Biochemist: The target is CcmA, the heme-transporting ATPase of cytochrome c biogenesis in Gammaproteobacteria.

Target sequence: MLQVNNLSCERANRELFRNLSFEVSRGVALRIHGLNGSGKTTLLRILAGLYQEFEGDVDWGEEHYPLYIGHRRGLKALMSARENLFWSAAINGQKTKLSEVDEALRQVSMGGYVDIACGSMSEGQCGRVSLARLFLLHNPVWILDEPFNAIDSTGVQCLVERINKHLSSGGILVLSSHVEVPLTNLQELELRY

Starting minibinder: MTLEELKAEVLEYFKENGIPEEPGFEMLELIIILYDSYPGLSMEQKVEKVRFFAKEYVKDVNQ

Backbone model:
């Protein structure tokens, strides 16, 4: 369970939100929406532990480190798709095998490109490599910034299926999206400034 | 160069760049496991990749 109590944040002398409180239970997805500049990305980074200048409390429970996939995808251009996934597992403190990495890449239709440097891939291919982390990593909490943006309809279907499995296993999802998402068990949170 | 020489090089690099000893040792072991399991790499290629990976880790920690 994620618990957020009295969260307040200010950036560049502008209040993004104040005294924000909410919970997300196991098996539930939270969609954060609001106007651009309303603090969605900042909120996600706070929840991921990547931004520290806030008041209030964020509690993921014991022994959890959320998986965060932001706008910039976090891929190293000079590393191959395979190396990027190994990198992701290593920084997550997770031992993995090449067979697991290659399977994750197959799940996103990148099985033919495992040794190709990510800097030589299209945006769509990089998006799929980034999403392959969801098939490889075992984090019980996912924080995804606009995960449906700039992927094709096949990629959307693949992501929805993987999210549904994550939720049905008792996982938690927090995502930003400016459009409705095709998920069940969805909470909504609107940021208004 | 030997594996032990490479490990010592990376640990010194981590120390010089402010990586605490225990997290640095743990990350180095993961990097070595990765490239020991990676097919088709010569020893020279493994050395280059370990060095590259270590530099990227320091960059990420020091952001």
């Amino acid at each position: 369970m994620l618990q957020v109590n009295n969260l307040s944040c200010e950036r560049a002398n502008r209040e993004l939100f104040r005294n924000l409180s909410f919970e997300v239970s196991r098996g539930v997805a939270l969609r954060i929406h609001g106007l651009n500049g309303s603090g969605k990305t900042t909120l996600l980074r706070i929840l991921a532990g990547l931004y520290q200048e806030f008041e209030g409390d964020v509690d993921w429970g014991e022994e959890h480190y959320p998986l965060y996939i932001g706008h910039r995808r976090g891929l190293k251009a000079l590393m191959s798709a395979r190396e990027n996934l190994f990198w992701s597992a290593a920084i997550n403190g997770q031992k993995t095998k090449l067979s697991e990495v290659d399977e994750a890449l197959r799940q996103v239709s990148m099985g033919g490109y495992v040794d190709i440097a990510c800097g030589s891939m299209s945006e769509g291919q990089c998006g799929r490599v980034s999403l392959a982390r969801l098939f490889l990593l075992h984090n019980p909490v996912w924080i995804l910034d606009e995960p449906f943006n700039a992927i094709d309809s096949t990629g959307v279907q693949c992501l929805v299926e993987r999210i549904n499995k994550h939720l049905s296993s008792g996982g938690i999802l927090v995502l930003s999206s400016h459009v409705e998402v095709p998920l069940t068990n969805l909470q909504e949170l609107e940021l208004r400034y | 160069m030997t594996l032990e020489e490479l490990k010592a090089e990376v640990l010194e690099y981590f120390k010089e760049n402010g990586i605490p000893e225990e997290p640095g040792f743990e990350m180095l072991e993961l990097i070595i496991i990765l490239y020991d399991s990676y097919p088709g790499l010569s020893m020279e290629q493994k050395v280059e990749k370990v060095r590259f990976f270590a530099k990227e880790y320091v960059k990420d920690v020091n952001q």

How does the binder sit?

Structural biologist: Every structure and outcome here is computed, with nothing made or measured. The binder's second helix lays Met27, Leu30 and Leu34 against target Phe86, Ala90 and Ile91. Its third brings Phe52, Phe53 and Tyr57 to target Leu78, Met79 and Trp87. Binder Lys49 forms a salt bridge with target Glu83, while Glu56 and Asp60 pair with target Lys76.

Biochemist: The first round is L30R+Y38W. Leu30 touches target Ala90, and Tyr38, in a loop, hydrogen-bonds to target Ser80 and Asp115 and rests against Arg82. Does the model say this helps or hurts?

Structural biologist: It is predicted to help, and becomes the baseline. Arg30 still touches Ala90. Trp38 gives up the hydrogen bonds but lies against Arg82, Glu83 and Asp115, while binder Glu56 loses Lys76. The broader ring may compensate, though either mutation could be responsible.

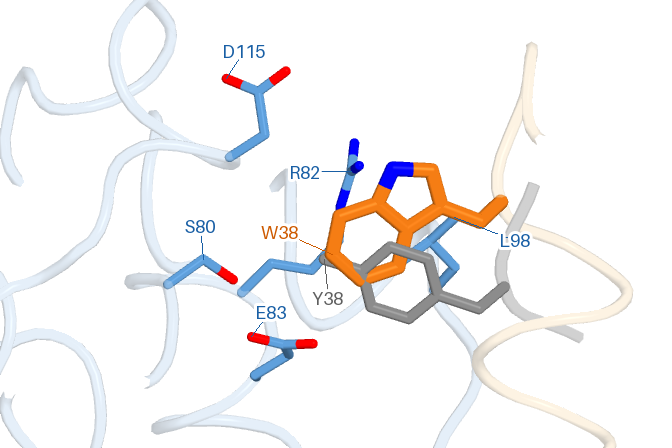
Y38W near target Ser80, Arg82, Glu83 and Asp115, with the old side chain gray, the new one orange and target residues blue. Throughout, dashed lines are the polar contacts of just the one model drawn; the discussion ignores those that don't recur across predictions.

Biochemist: M27A+W38Y shortens the methionine touching target Ala90 and returns that loop tryptophan to tyrosine. Is the predicted binding worse than the baseline's?

Structural biologist: Yes, it is predicted to bind worse, with no reliable placement on the target. Both side chains shrink, so lost contact surface is a plausible cause.

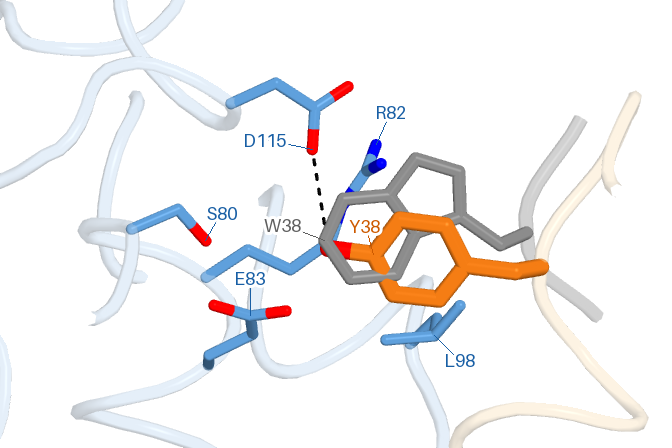
W38Y beside target Ser80, Arg82, Glu83 and Asp115.

Biochemist: In Y35K+F53V, the outgoing Tyr35 hydrogen-bonds to target Glu83, and Phe53 lies against target Met79 and Trp87. Would you expect a stronger or weaker binder?

Structural biologist: Much weaker, by prediction, and its position is uncertain. Valine is short and branches near the backbone, so it may not reach those hydrophobic partners, but the lysine could contribute too.

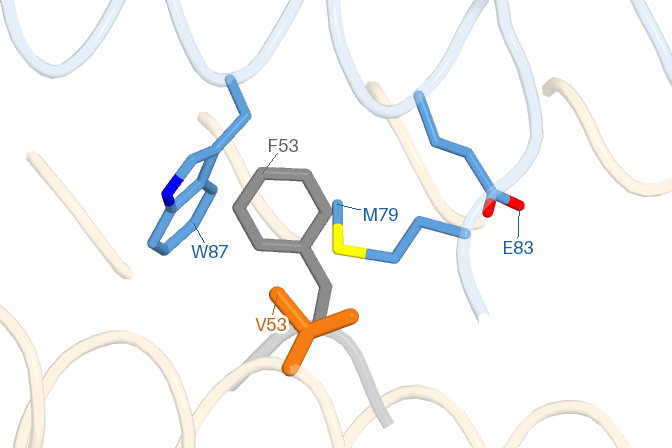
F53V with target Met79, Glu83 and Trp87.

Biochemist: Take E56D+Y57W+D60E. All three original residues touch target Trp87; Glu56 also meets Met79, and Asp60 pairs with Lys76. What is the forecast for complex formation?

Structural biologist: It is predicted to be disfavoured. Asp56 pairs with Lys76 and hydrogen-bonds to Trp87 but leaves Met79. Trp57 stays on Trp87, and Glu60 keeps only its salt bridge. Elsewhere, binder Tyr35 loses Glu83, while Ile33 gains target Lys95. These mixed changes don't clearly explain the decline.

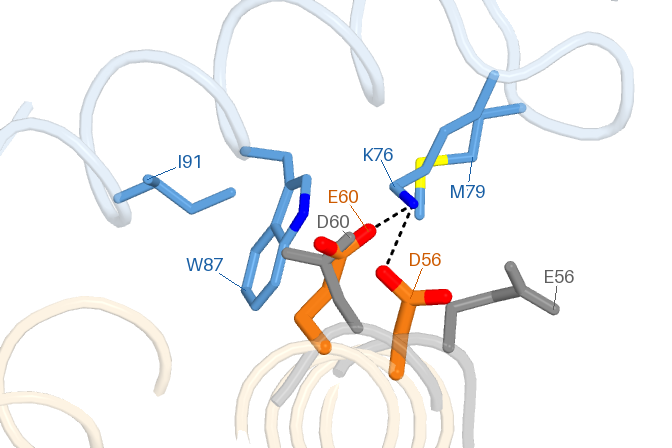
E56D and D60E around target Lys76, Met79 and Trp87.

Biochemist: S37V+F53A+Y57H changes a serine touching target Leu98 and both rings lying on target Trp87. Does modelled binding improve?

Structural biologist: No, it declines sharply, and no dependable arrangement emerges. Alanine removes one ring and histidine makes the other smaller, probably leaving Trp87 poorly covered.

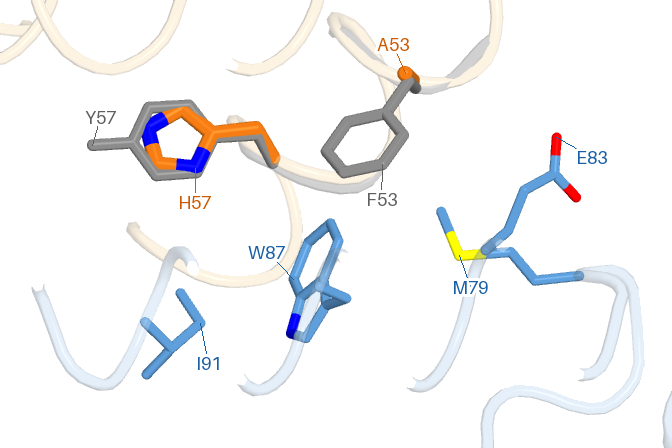
F53A and Y57H near target Met79, Trp87 and Ile91, overlaid on the baseline's pose.

Biochemist: With F53L+E56G, both residues being replaced touch target Met79 and Trp87. Would this variant be expected to outcompete the baseline?

Structural biologist: No, it is predicted to lose heavily, and its docking is unresolved. Leucine is hydrophobic but may fit differently, while glycine removes a side chain and tends to destabilize helices.

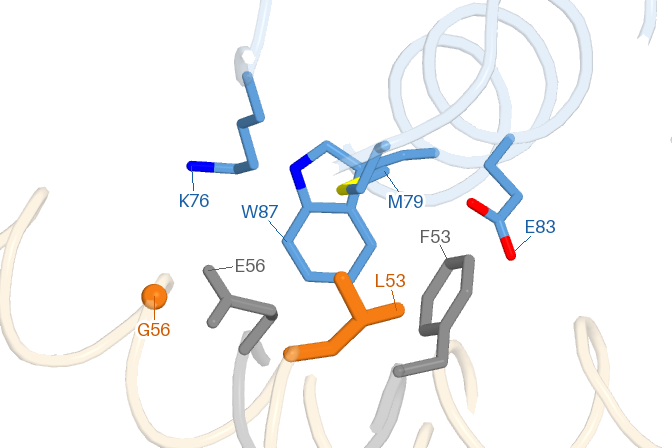
F53L and E56G with target Lys76, Met79 and Trp87.

Biochemist: R30F+L34K+F53L alters the binder's contacts with target Ala90, Phe86 and the Met79–Trp87 pair, respectively. Help or harm, in the model?

Structural biologist: Considerable predicted harm, with no convincing bound structure. Lys34 would put a charge where leucine covers an aromatic ring, which could be costly. Leu53 recurs, though again in company.

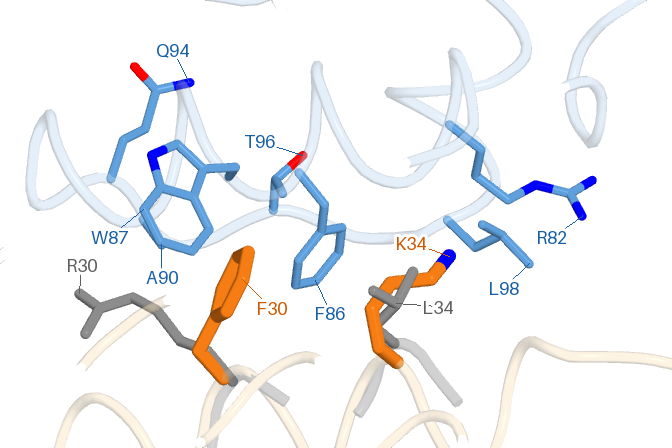
R30F and L34K near target Phe86, Trp87 and Ala90, superimposed on the baseline's pose.

Biochemist: Consider Y35E+P39T. Tyr35 leans on and hydrogen-bonds to target Glu83, and Pro39 only grazes target Leu98. Does this bind worse in the prediction?

Structural biologist: No, it is predicted to bind far better, and becomes the baseline. Neither new residue keeps a consistent hold on the target. Instead, binder Met27 gains Trp87, and Arg30 and Ile33 gain Phe86, while Ser37 leaves Leu98 and Trp38 leaves Arg82 and its packing against Glu83. The second helix may settle more snugly onto the aromatic rings, but that is an inference about both mutations together.

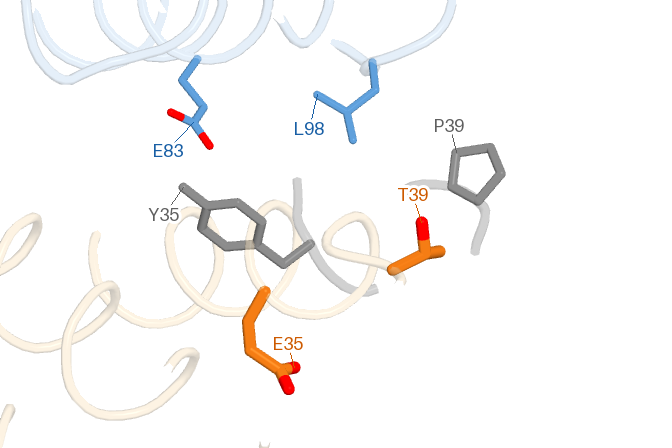
Y35E and P39T with target Glu83 and Leu98.

Biochemist: Now F52Y+D60F. Phe52 touches target Leu78 and Met79. Asp60 pairs with target Lys76 and, in this baseline, hydrogen-bonds to Trp87. Stronger or weaker, as computed?

Structural biologist: Far weaker, the model says. Tyr52 keeps the same partners, but Phe60 trades its polar interactions for contact with Ile91, and binder Tyr57 loses Ile91. Removing the carboxylate seems the likelier cause.

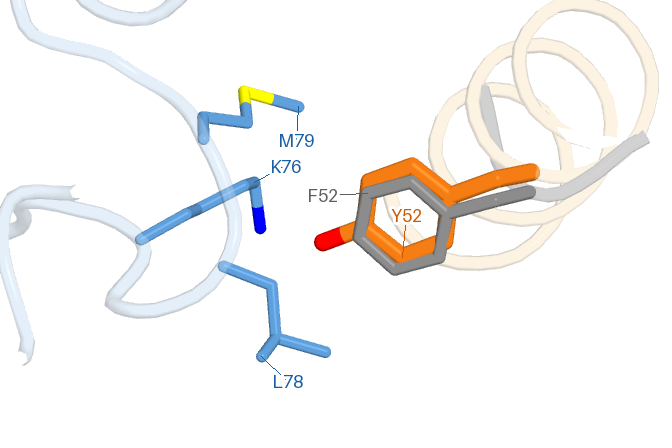
F52Y beside target Lys76, Leu78 and Met79.

Biochemist: What is predicted for the complex with F53W+E56V+D60E? Phe53 currently touches target Met79, Glu83 and Trp87. Both acids pair with Lys76, with Glu56 also touching Met79 and Asp60 bonding to Trp87.

Structural biologist: Its formation is predicted to be strongly disfavoured, and the binder finds no settled position. Tryptophan may crowd the site, valine cannot form a salt bridge, and the longer Glu60 may misplace its charge.

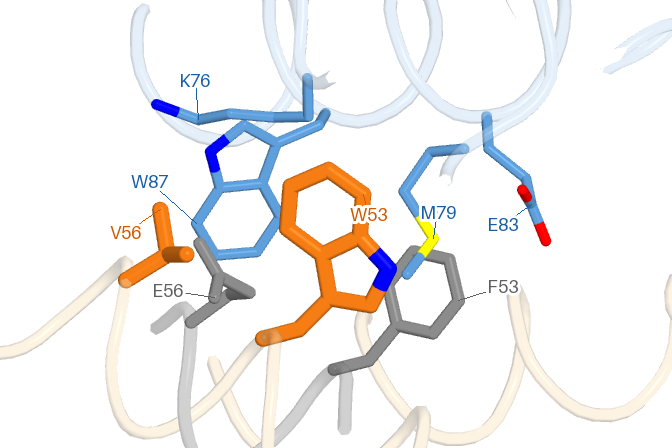
F53W and E56V among target Lys76, Met79, Glu83 and Trp87.

Biochemist: E48A+F52Y combines a position that makes no regular target contact with the ring on target Leu78 and Met79. Is predicted binding improved?

Structural biologist: No, it is about on a par, so the baseline stays. Ala48 remains uninvolved and Tyr52 keeps both partners. The added hydroxyl seems tolerated, which strengthens the suspicion against D60F earlier.

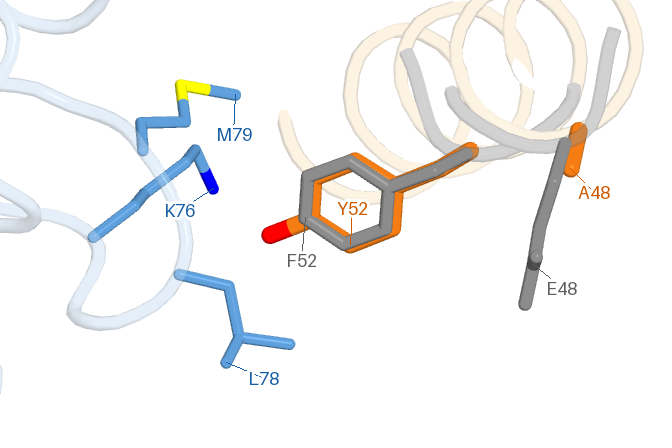
E48A and F52Y, shown with target Lys76, Leu78 and Met79.

Biochemist: In L34S+F52Y+F53Y, Leu34 starts against target Glu83 and Phe86, Phe52 against Leu78 and Met79, and Phe53 against Met79, Glu83 and Trp87. Might it outcompete the baseline in the model?

Structural biologist: No, it is expected to lose badly, with no trustworthy binding geometry. Since Tyr52 seems tolerated, suspicion falls on serine uncovering Phe86, or on Tyr53 bringing a hydroxyl into a largely hydrophobic site.

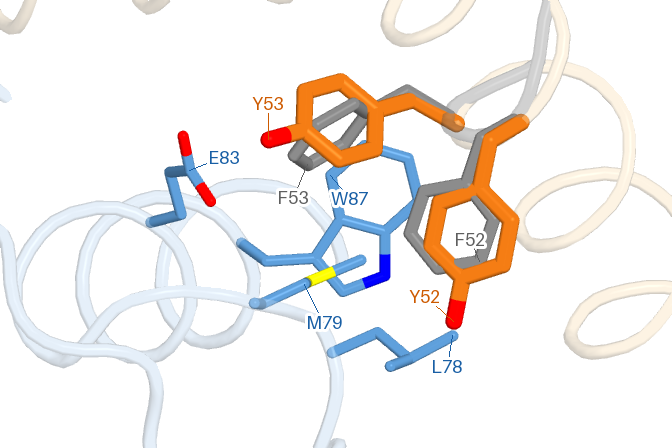
F52Y and F53Y near target Leu78, Met79 and Trp87, laid over the baseline's pose.

Biochemist: I33V+E56L+D60F trims the isoleucine on target Phe86 and Leu98 and replaces both acids paired with target Lys76. Is that expected to help or hurt?

Structural biologist: It is predicted to hurt greatly. Val33 keeps its partners, Leu56 touches Lys76 and Trp87, and Phe60 meets Ile91. Both salt bridges vanish, binder Phe52 loses Leu78, and Tyr57 loses Ile91. Hydrophobic contact apparently cannot replace the charge pairing here.

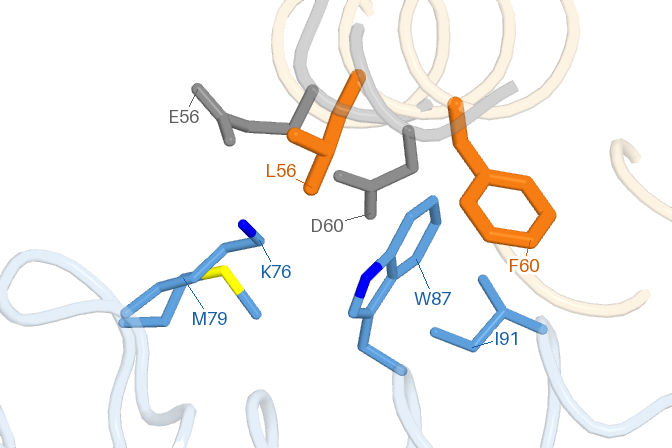
E56L and D60F with target Lys76, Trp87 and Ile91.

Biochemist: For M27P+Y57F, Met27 lies on target Trp87 and Ala90, and Tyr57 on Trp87 and Ile91. Is this a worse binder in the model?

Structural biologist: Yes, far worse by prediction. Phe57 preserves its contacts and binder Ile31 gains Trp87, but Pro27 no longer engages the target. Proline removes methionine's reach and can distort a helix, making it the likelier cause, though the missing tyrosine hydroxyl may matter.

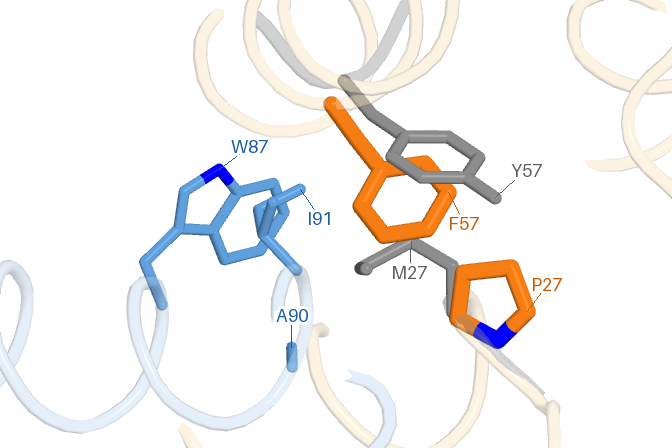
M27P and Y57F around target Trp87, Ala90 and Ile91.

Biochemist: Next is F14W+F52Y+F53M. Phe14, in the first helix, has no lasting target contact. Phe52 touches target Leu78 and Met79, and Phe53 touches Met79, Glu83 and Trp87. Would you predict stronger or weaker binding?

Structural biologist: Stronger, in the prediction, and this becomes the baseline. Trp14 stays out of the interface, while Tyr52 and Met53 retain their predecessors' partners. Binder Ile31 gains Trp87, Asp60 gains Ile91, and Glu56 leaves Met79. Flexible, unbranched methionine may mould to the site, but Trp14 could also act through the binder's fold.

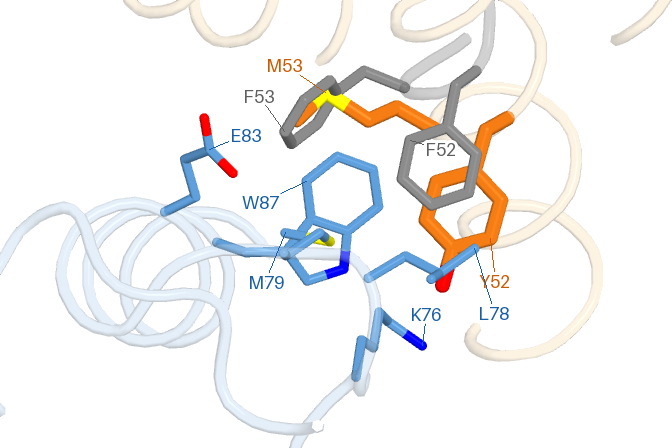
F52Y and F53M beside target Leu78, Met79, Glu83 and Trp87.

Biochemist: M53N+D60V replaces that methionine on target Met79, Glu83 and Trp87, and the aspartate contacting Lys76, Trp87 and Ile91. What is the outlook for complex formation?

Structural biologist: It is predicted to be heavily disfavoured, and the binder cannot be placed with confidence. Asparagine is short and polar for a hydrophobic site, while valine offers neither a salt bridge nor a hydrogen bond. Either might suffice.

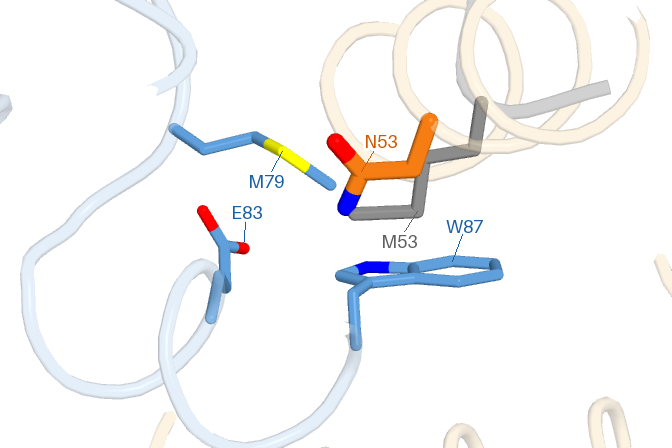
M53N with target Met79, Glu83 and Trp87.

Biochemist: K49R+E56F changes the lysine paired with target Glu83 and the glutamate paired with target Lys76. Does computed binding improve?

Structural biologist: No, it falls steeply, leaving the bound arrangement in doubt. Arginine keeps the charge but changes its geometry, whereas phenylalanine removes a charge and adds bulk. I suspect the latter more, without being able to separate them.

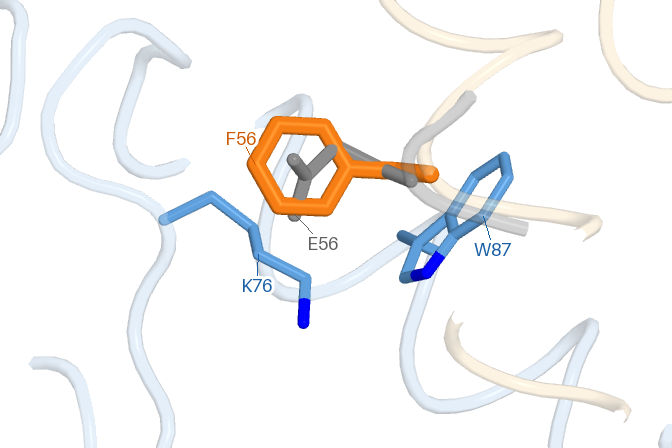
E56F near target Lys76 and Trp87.

Biochemist: Which design comes out best overall?

Structural biologist: The one carrying F14W+L30R+Y35E+Y38W+P39T+F52Y+F53M. It is predicted to bind far better than the start, through a confidently modelled interface.

Final sequence: MTLEELKAEVLEYWKENGIPEEPGFEMLERIIILEDSWTGLSMEQKVEKVRYMAKEYVKDVNQ

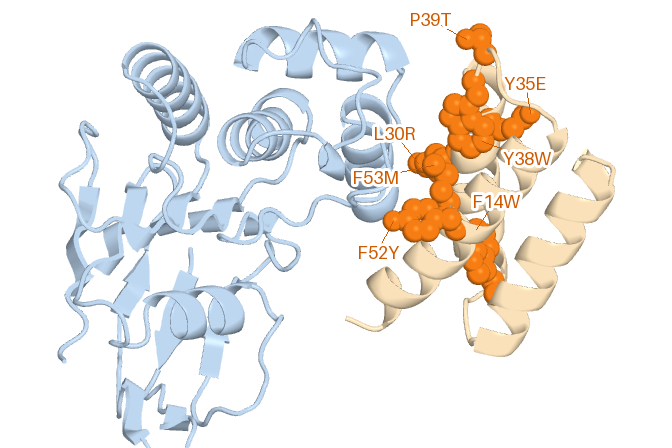
The whole final complex, with the target pale blue, the binder pale orange and side chains differing from the start as orange spheres.

Biochemist: So what does this target want from a binder?

Structural biologist: The predictions favour hydrophobic cover over target Met79, Phe86, Trp87 and Ala90. Binder Met27, Ile31, Ile33 and Leu34 supply it from the second helix, joined by Arg30. The third helix suits phenylalanine or tyrosine at 52, methionine or phenylalanine at 53, and tyrosine at 57.

Around that patch they favour matched polar groups: Glu56 and Asp60 for target Lys76, with Asp60 also hydrogen-bonding to Trp87, and Lys49 and Trp38 for target Glu83. Glu35 and Thr39 are worth keeping together, although neither holds the target directly.

They argue against alanine or proline at 27, polar residues at 34, small, branched, polar or bulkier replacements at 53, and uncharged residues at 56 or 60. Every mutation comes with others, so these preferences are inferred from combinations.